# Side-chain swaps in a nanobody designed against a Lactobacillus helicase domain

The target was the helicase C-terminal domain protein from Lactobacillus: MIKQIKQILDMKKPLLIFVPRIKELPAYEEYISSIFKASKIVSVYAGDKDRQAKVASFRKREIDILLTTTILERGVTFKHVQVIVIAADDPIYNTPSLVQIAGRVGRSADDRDGLVLFCYHKYTKSIREAMRQIRMMNR

The starting nanobody, numbered sequentially along its chain, was: EVQLVESGGGLVQTGDSLRLSCAASGSISNILGMAWFRQAPGKQRELVARVFIDDIKNYADFAKVRFTISRDTAKQTVYLQMSSLRPEDTAVYYCAVLTPSERYWGQGTQVTVSS

This is the structural model for those sequences.
């Protein structure tokens, strides 16, 4: 995970990191920001009253890494955004949710290098099926 | 009911070395990192050193040269090797463990460095 984060930041691409639960956002924010001290790292969640401002800053490339449990703005595309899912084997994730999360990657006709990375300890059926569906969607 | 227990503190002279240890009682799931903090009288608690699960380490500026953090993942134990101790290193040293859901703290161990 940390190696991939460094590669994305070196390419100056925006990074969206999905975390299973709101209560886990502070710990992951502390972990990642302690490693990437020069990067602007912000967390956002559904009930966050600053959500719209944080998402706008991320779209403007003023935030390098956005940690989130969900993306609440439907129909909004984040150009060149790369996606990482922490603990993709967590029971809160199923095939539809992993596919929906992966669909937030900023793909365009001129950007075929969009990364979706699932981090897990167990290779679940949900992860395998989600990866199969994502590959089909990218054809 | 997890408890963190620090050991290895004491009274030493300027220039001496100490090795602090911290062990967890019971199992802690999903450890992200282990750390040492210190608090001198009348001051706020400050980070000394931190080691993450991927062995990436952070040191406070005062600790970068003189202190070394290490861990034993099999025993849920973190160590702080302190060298070239100075009177300003006098403090209570606290062990901490970070998980996604909680942060655990030890009771602290006193380190006193005399001139």
């Amino acid at each position: 995970m940390i190696k991939q984060i460094k590669q994305i930041l070196d390419m100056k691409k925006p990074l969206l990191i999905f975390v299973p639960r709101i209560k886990e956002l502070p710990a992951y924010e502390e972990y990642i920001s302690s490693i990437f001290k020069a990067s602007k790292i912000v967390s956002v969640y559904a009930g966050d009253k600053d959500r719209q401002a944080k998402v706008a800053s991320f779209r403007k490339r003023e935030i390098d890494i956005l940690l989130t449990t969900t993306i609440l703005e439907r129909g909004v595309t984040f150009k060149h955004v790369q996606v990482i899912v922490i603990a993709a084997d967590d029971p809160i994730y199923n095939t539809p949710s992993l596919v929906q999360i992966a669909g937030r990657v900023g793909r365009s006709a001129d950007d075929r290098d969009g990364l979706v990375l699932f981090c897990y300890h167990k290779y679940t059926k949900s992860i395998r099926e989600a990866m199969r569906q994502i590959r089909m969607m990218n054809r | 009911e997890v408890q963190l227990v620090e050991s290895g503190g004491g009274l030493v002279q300027t220039g001496d070395s100490l090795r602090l240890s911290c062990a967890a009682s019971g199992s802690i799931s999903n450890i992200l990192g282990m750390a040492w903090f210190r608090q001198a009288p009348g001051k706020q608690r400050e980070l000394v050193a931190r080691v993450f699960i991927d062995d990436i380490k952070n040191y406070a500026d005062f600790a970068k040269v003189r202190f070394t953090i290490s861990r034993d993942t099999a025993k849920q134990t973190v160590y702080l090797q302190m060298s070239s101790l100075r009177p300003e290193d006098t403090a209570v040293y606290y062990c901490a463990v970070l998980t996604p859901s909680e942060r655990y703290w030890g009771q602290g161990t006193q380190v006193t460095v005399s001139s």

All structures and outcomes here were computed, so every statement about binding is a prediction and not a measurement.

Candidate 1. Histidine in place of Asp54, in the binder's CDR2 loop, ranked lower than the starting design. The aspartate had made a hydrogen bond to Tyr31, on a helix of the target, whereas the histidine held no stable contact. The binder's Ile53 came to rest against Tyr31, but that apparently did not make up for the loss of a carboxylate, a good acceptor for a tyrosine hydroxyl. The starting design remained the incumbent.

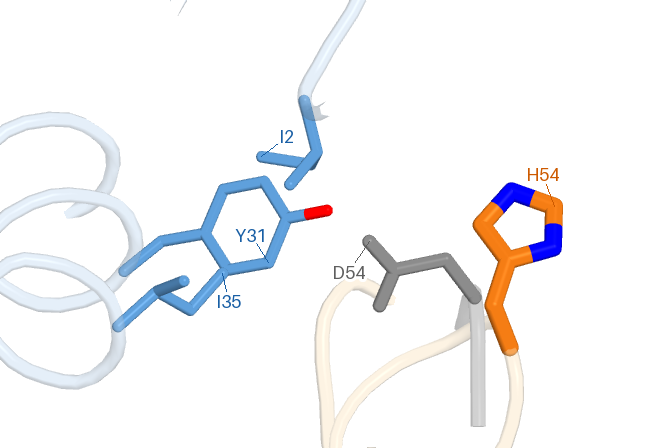
Histidine in place of Asp54 is shown with target residues Ile2, Tyr31 and Ile35, with the old side chain in gray, the new one in orange and the target's residues in blue. In every panel, a dashed line is a polar contact in that particular model; the text counts only contacts that most of the models share.

Candidate 2. Glutamate in place of Asp54 ranked higher and became the incumbent. It kept the hydrogen bond to the target's Tyr31 and also lay against that residue and the target's Ile2. In CDR1, the binder's Leu32 gained a contact with Tyr31 as well. Glutamate is one methylene longer than aspartate, and the extra reach probably let it bury some surface while still offering the same acceptor group.

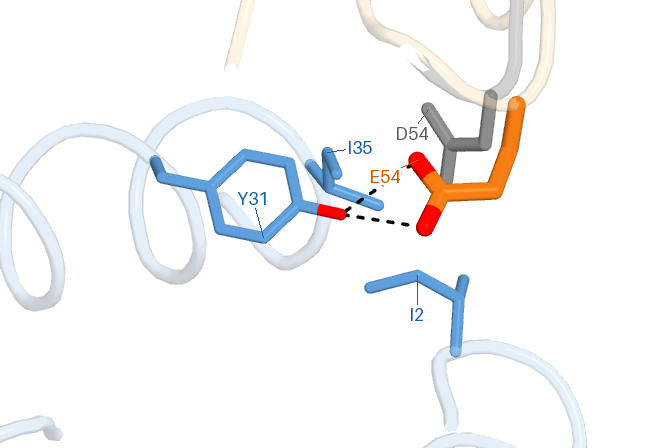
Glutamate in place of Asp54 is shown with Ile2, Tyr31 and Ile35 of the target.

Candidate 3. Serine in place of Leu98, in CDR3, was computed to be unfavorable, and the swap was dropped. Leucine had covered the target's Ala27 and Glu30, while the small, polar serine made no lasting contact. An alanine on a helix leaves room for a partner's side chain, and serine was probably too short to fill it. A hydrogen bond appeared between the binder's Asn30 and His121 in a target loop, without rescuing the candidate.

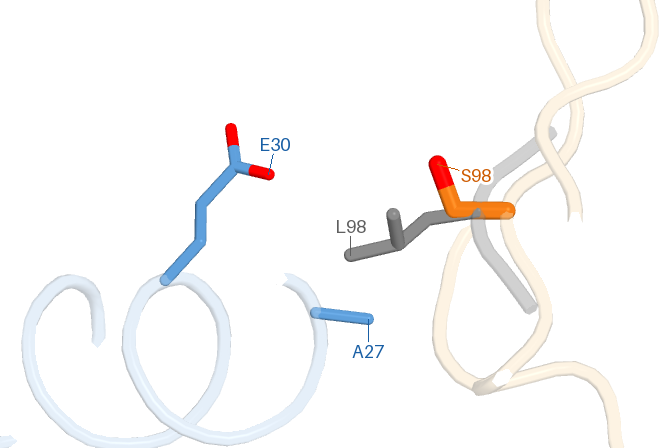
Serine in place of Leu98 is shown with the target's Ala27 and Glu30.

Candidate 4. With aspartate in place of Ile53, in CDR2, the ranking was essentially unchanged, and the incumbent stayed. Both side chains only grazed the target's Tyr31, which may explain why so different a residue was tolerated. The neighboring Glu54 lost its contact with the target's Ile2 and its hydrogen bond to Tyr31. Those losses carried no clear penalty, a reason for caution in assigning value to any single modelled contact.

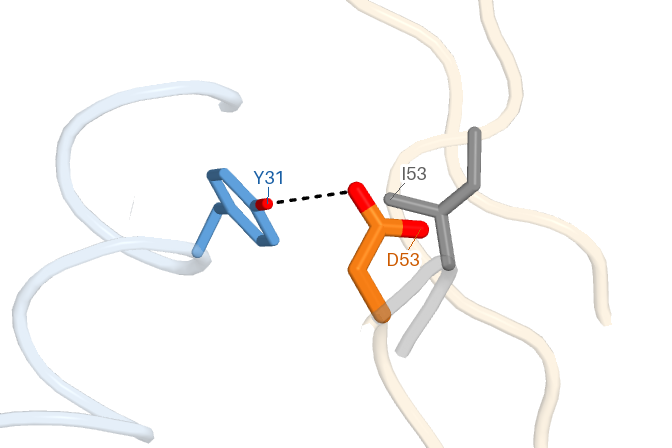
Aspartate in place of Ile53 is shown beside the target's Tyr31.

Candidate 5. Phenylalanine in place of Leu32, in CDR1, ranked lower than the incumbent and was not kept. The ring met the same target residues as the leucine had: Ala27, Tyr28 and Tyr31. However, the binder's Leu98 came away from the target's Ala27 and Glu30, suggesting that the bulkier residue disturbed the fit nearby. The hydrogen bond from the binder's Asn30 to the target's His121 appeared again.

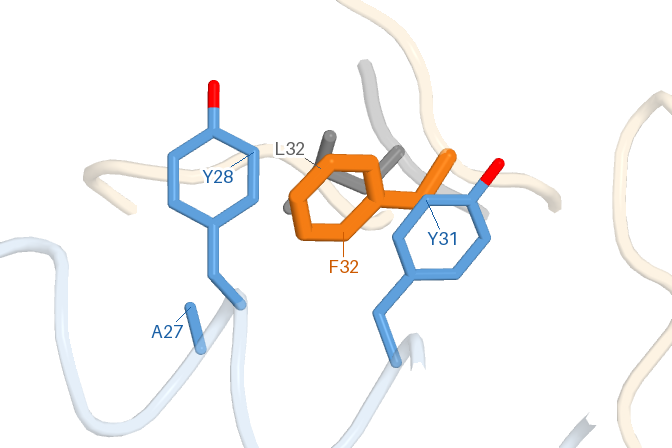
Phenylalanine in place of Leu32 is shown with target residues Ala27, Tyr28 and Tyr31.

Candidate 6. Isoleucine in place of Leu32 was computed to be strongly unfavorable and was discarded. The binder could no longer be placed reliably on the target, so there were no new contacts to compare with those leucine had made to the target's Ala27, Tyr28 and Tyr31. The two residues are isomers, but isoleucine branches closer to the backbone. The result suggested that this site depended on shape as well as hydrophobicity.

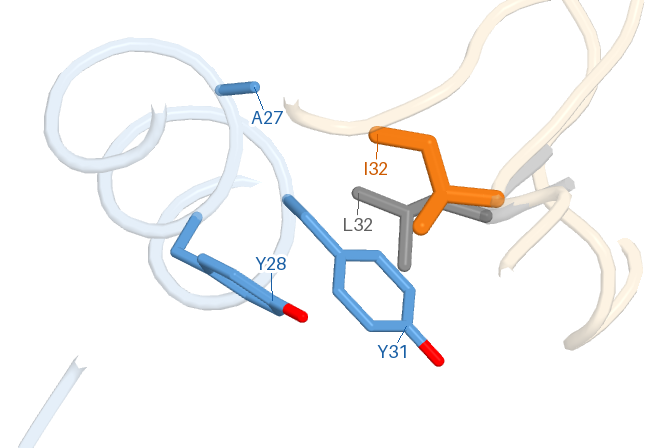
Isoleucine in place of Leu32 is shown with Ala27, Tyr28 and Tyr31 of the target.

Candidate 7. Arginine in place of Phe52, in CDR2, ranked far lower, leaving the incumbent as it was. Phenylalanine had rested against the target's Tyr31, Ser34 and Ile35, and with arginine the prediction gave no dependable complex. That patch is uncharged and largely nonpolar. A long, positive side chain would likely have had to shed water there without finding an acidic partner in return.

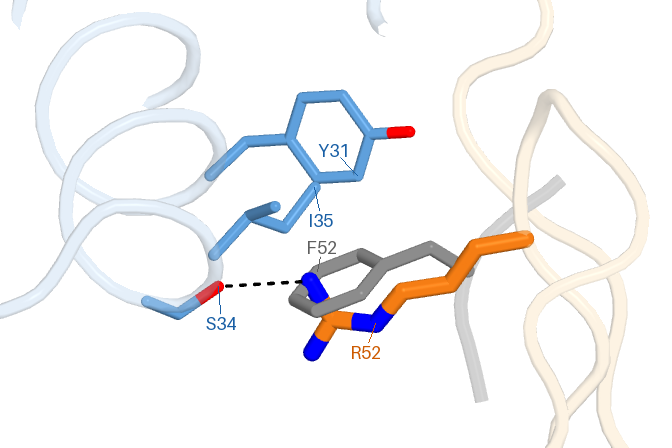
Arginine in place of Phe52 is shown with the target's Tyr31, Ser34 and Ile35.

Candidate 8. The swap to lysine in place of Asn58, in CDR2, was computed to be unfavorable and was set aside. In the incumbent, asparagine had only brushed the target's Ser34 and Lys37; lysine brushed Glu30 instead, without forming a salt bridge. The binder's Asn30, Glu54 and Ile56 gained contacts with the target's His121, Ile35 and Ser34, respectively. Meanwhile its Leu32, Phe52 and Leu98 lost theirs with Tyr28, Ile35 and Ala27. The cost may have come from this wider rearrangement.

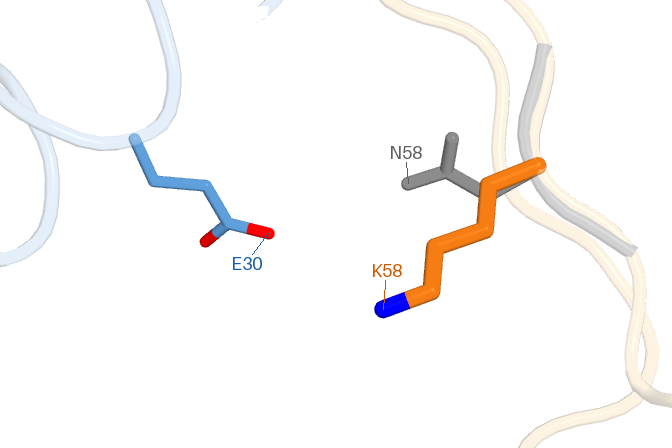
Lysine in place of Asn58 is shown with the target's Glu30, with the old binder superimposed on the new pose.

Candidate 9. Aspartate in place of Arg103, in CDR3, ranked far below the incumbent and was not carried forward. Arginine had formed a salt bridge with the target's Glu30, and the variant had no trustworthy binding pose. The swap both removed a positive partner for that glutamate and introduced a negative charge. Either could have hurt, and this candidate did not separate the two effects.

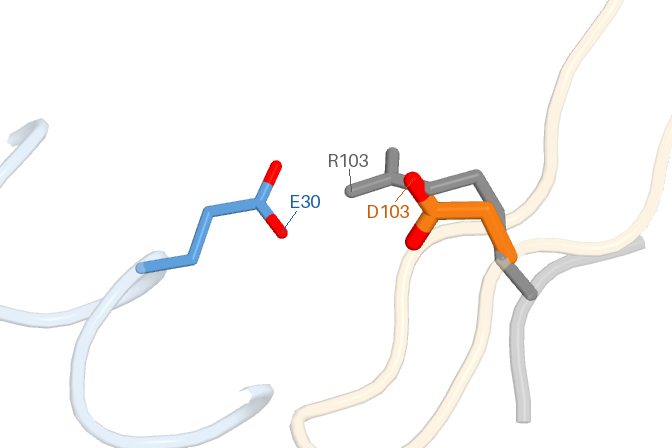
Aspartate in place of Arg103 is shown with the target's Glu30, with the variant superimposed on the earlier design's pose.

Candidate 10. Methionine in place of Leu32 also went into CDR1, and it ranked much lower, so leucine stayed. Methionine still reached the target's Ala27, Tyr28 and Tyr31, and the binder's Ser101 gained a contact with the target's Lys23. But the binder's Phe52 lost Ile35, Glu54 lost Ile2, and Leu98 lost Ala27. Together with phenylalanine and isoleucine, this suggested that leucine's particular shape helped the surrounding loops sit against the target.

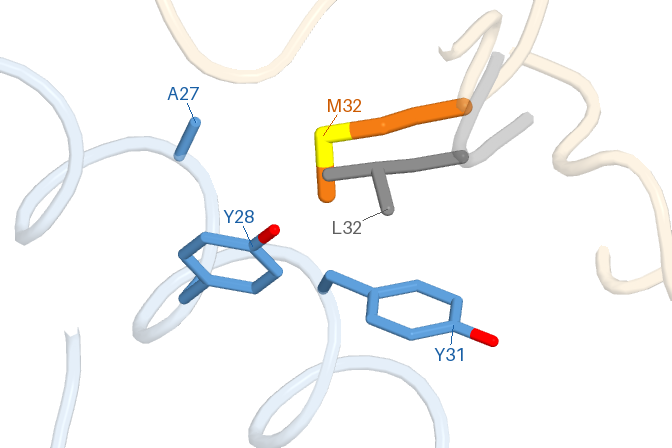
Methionine in place of Leu32 is shown with target residues Ala27, Tyr28 and Tyr31.

Candidate 11. Isoleucine in place of Thr99, in CDR3, was computed to be highly unfavorable and was dropped. Neither residue did more than skim the target's Ala27, so the direct contacts did not explain the outcome. Elsewhere, the binder's Leu32, Phe52 and Leu98 parted from the target's Tyr28, Ile35 and Ala27, respectively, while its Asn30 bonded to the target's His121. Threonine may have helped to set the shape of the loop.

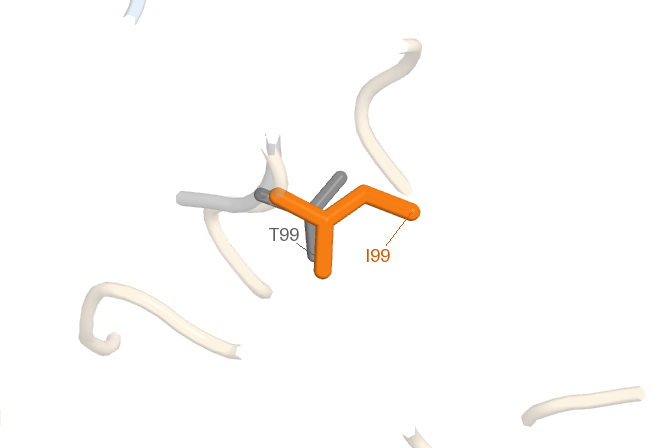
Isoleucine in place of Thr99 is shown, with no target residue close enough to be drawn.

Candidate 12. Phenylalanine in place of Glu54 ranked far lower, and the incumbent was retained. Glutamate had touched the target's Ile2 and Tyr31 and hydrogen-bonded to the latter, whereas the variant could not be docked with confidence. A ring might seem suited to such hydrophobic neighbors, but it lacks a polar tip. Like histidine before it, phenylalanine may also have been the wrong shape for the space.

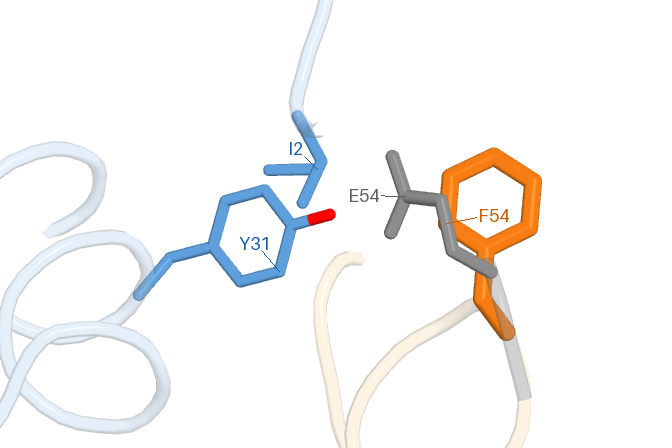
Phenylalanine in place of Glu54 is shown with the target's Ile2 and Tyr31.

Candidate 13. Phenylalanine in place of Pro100, in CDR3, was computed to be very unfavorable and was not kept. Proline had nestled against the target's Glu24 and Tyr28, and without it no reliable arrangement of the complex emerged. Proline is compact and restricts the backbone, so the swap may have both loosened the loop and crowded the target helix.

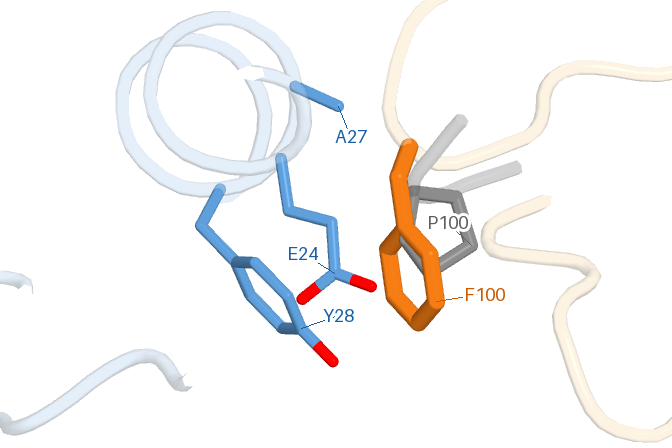
Phenylalanine in place of Pro100 is shown with Glu24, Ala27 and Tyr28 of the target.

Candidate 14. Isoleucine in place of Gly33, in CDR1, ranked higher and took over as the incumbent. Glycine, having no side chain, had made no steady contact, while isoleucine lay against the target's Tyr31 and plausibly filled an empty space. The binder's Ile53 also met Tyr31, and its Asn30 bonded to the target's His121. The gain came even though the binder's Arg50 moved near the target's Lys37, another positive charge.

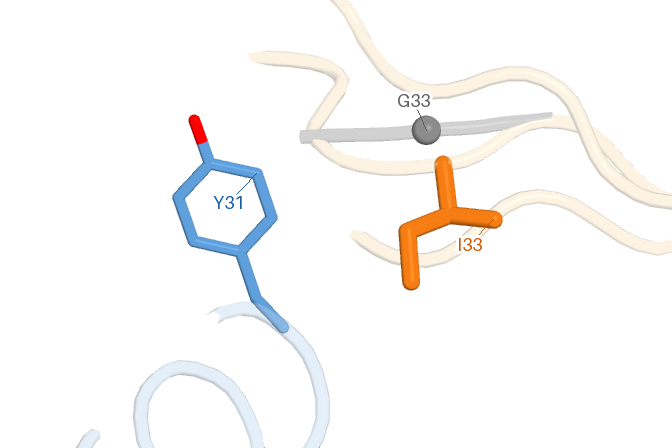
Isoleucine in place of Gly33 is shown with the target's Tyr31.

Candidate 15. Proline in place of Phe52 was computed to be favorable, and this candidate became the incumbent. Proline kept the contacts with the target's Tyr31 and Ile35 but gave up Ser34. Around it, the binder's Ile33 reached the target's Glu30 and its Glu54 reached Ile35. The binder's Arg50 moved away from Lys37 and exchanged a hydrogen bond to Ser34 for a packing contact, while the bond from Asn30 to His121 disappeared. A smaller nonpolar ring may have let its neighbors settle closer, although proline was tried only with Ile33 already present.

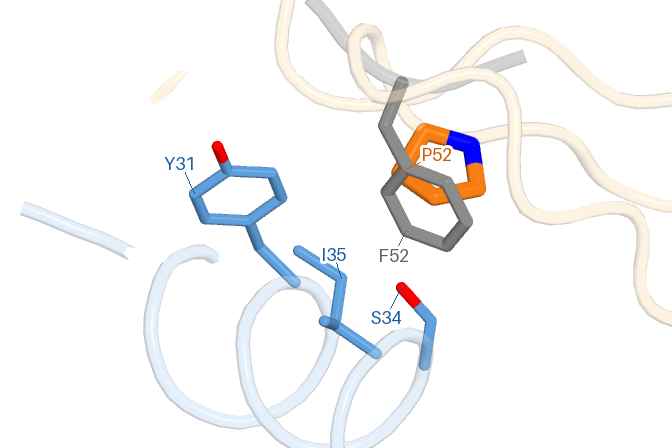
Proline in place of Phe52 is shown with target residues Tyr31, Ser34 and Ile35.

Candidate 16. With serine in place of Glu54, the design ranked far lower, so glutamate was kept. By then it had been touching the target's Ile2, Tyr31 and Ile35, with a hydrogen bond to Tyr31, and the serine variant yielded no credible pose. Serine can form hydrogen bonds, but it is short and uncharged. Taken together, the variants here suggested a preference for a carboxylate, best carried on the longer side chain.

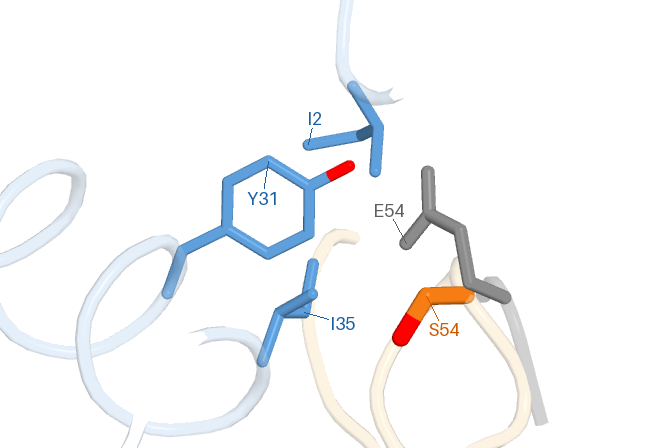
Serine in place of Glu54 is shown with the target's Ile2, Tyr31 and Ile35, with the variant superimposed on the earlier design's pose.

Candidate 17. Isoleucine in place of Pro100 ranked below the incumbent and was set aside. It preserved the contacts with the target's Glu24 and Tyr28. The binder's Pro52 picked up the target's Ser34, but its Leu32 lost Tyr28. Keeping a nonpolar side chain at this position was evidently not enough, perhaps because isoleucine could not hold the backbone as proline did.

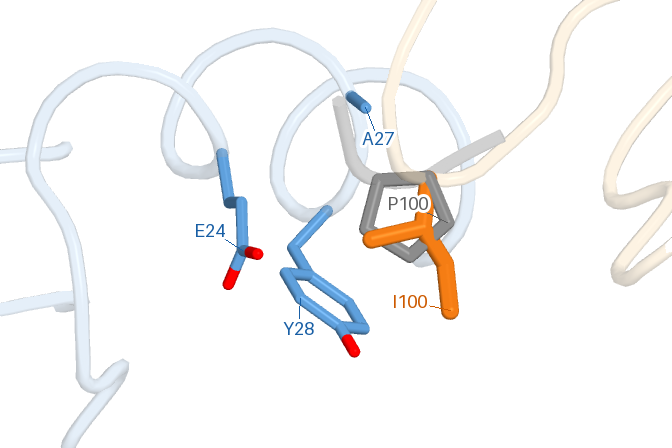
Isoleucine in place of Pro100 is shown with the target's Glu24, Ala27 and Tyr28.

Candidate 18. Histidine in place of Pro100 was computed to be unfavorable, and proline stayed. Histidine touched the target's Glu24 and Tyr28 just as proline had, and nothing changed elsewhere, so the contacts did not account for the drop. A role for proline's compact, rigid ring would fit all three replacements tried here, but that remained an inference.

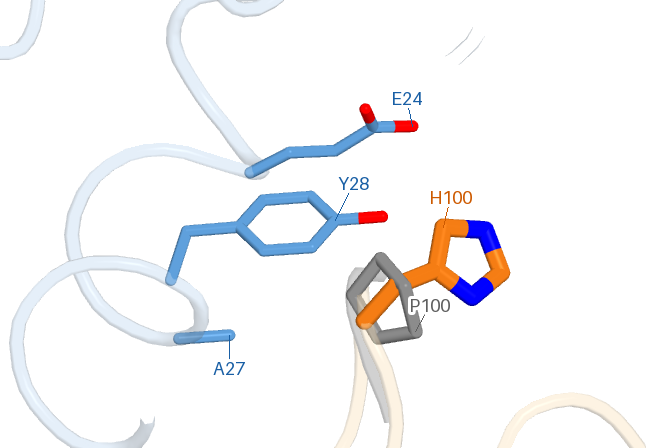
Histidine in place of Pro100 is shown with target residues Glu24, Ala27 and Tyr28.

The best design overall was candidate 15, which carried glutamate in place of Asp54, isoleucine in place of Gly33 and proline in place of Phe52. It ranked far higher than the starting design, and its interface was predicted with confidence.

Its sequence was: EVQLVESGGGLVQTGDSLRLSCAASGSISNILIMAWFRQAPGKQRELVARVPIEDIKNYADFAKVRFTISRDTAKQTVYLQMSSLRPEDTAVYYCAVLTPSERYWGQGTQVTVSS

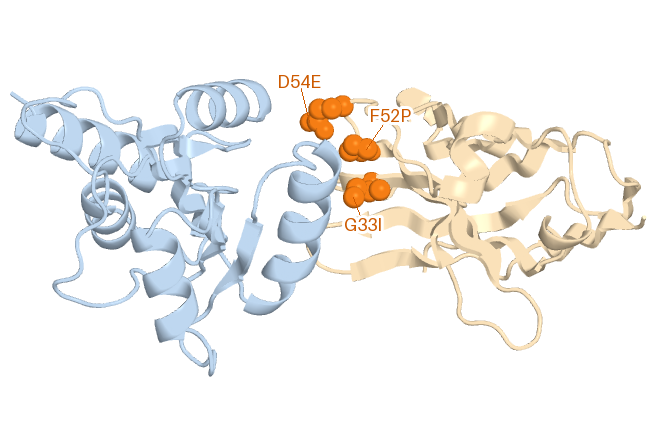
The whole final complex is shown with the target in pale blue, the binder in pale orange and the side chains that differ from the start as orange spheres.

The predictions favored a binder that covered the target's helical surface from Glu24 to Ile35 with closely fitted nonpolar side chains, especially around Tyr31. On the binder, that meant leucine at 32 against Ala27, Tyr28 and Tyr31, isoleucine at 33 against Glu30 and Tyr31, and proline at 52 against Tyr31 and Ile35. CDR3 contributed leucine at 98 over Ala27 and Glu30, and proline at 100 against Glu24 and Tyr28.

Among the polar residues, the predictions favored glutamate at binder position 54, which hydrogen-bonded to the target's Tyr31 while reaching Ile2 and Ile35, and arginine at 103, paired with the target's Glu30. The binder's Arg50 also formed a salt bridge with Glu30 and its Ile56 touched Ile35, though neither was ever swapped. Asparagine, preferred to lysine at 58, ended with a hydrogen bond to the backbone of the target's Ser34.

The predictions argued against other hydrophobic shapes at binder position 32, arginine at 52, losing the carboxylate at 54, a small polar residue at 98, isoleucine at 99, replacing proline at 100, and reversing the charge at 103. A hydrogen bond to the target's His121 was a poor guide, since it appeared in both higher- and lower-ranked candidates. What the predictions favored more consistently was a side chain that fitted its own site while leaving its neighbors seated on the helix.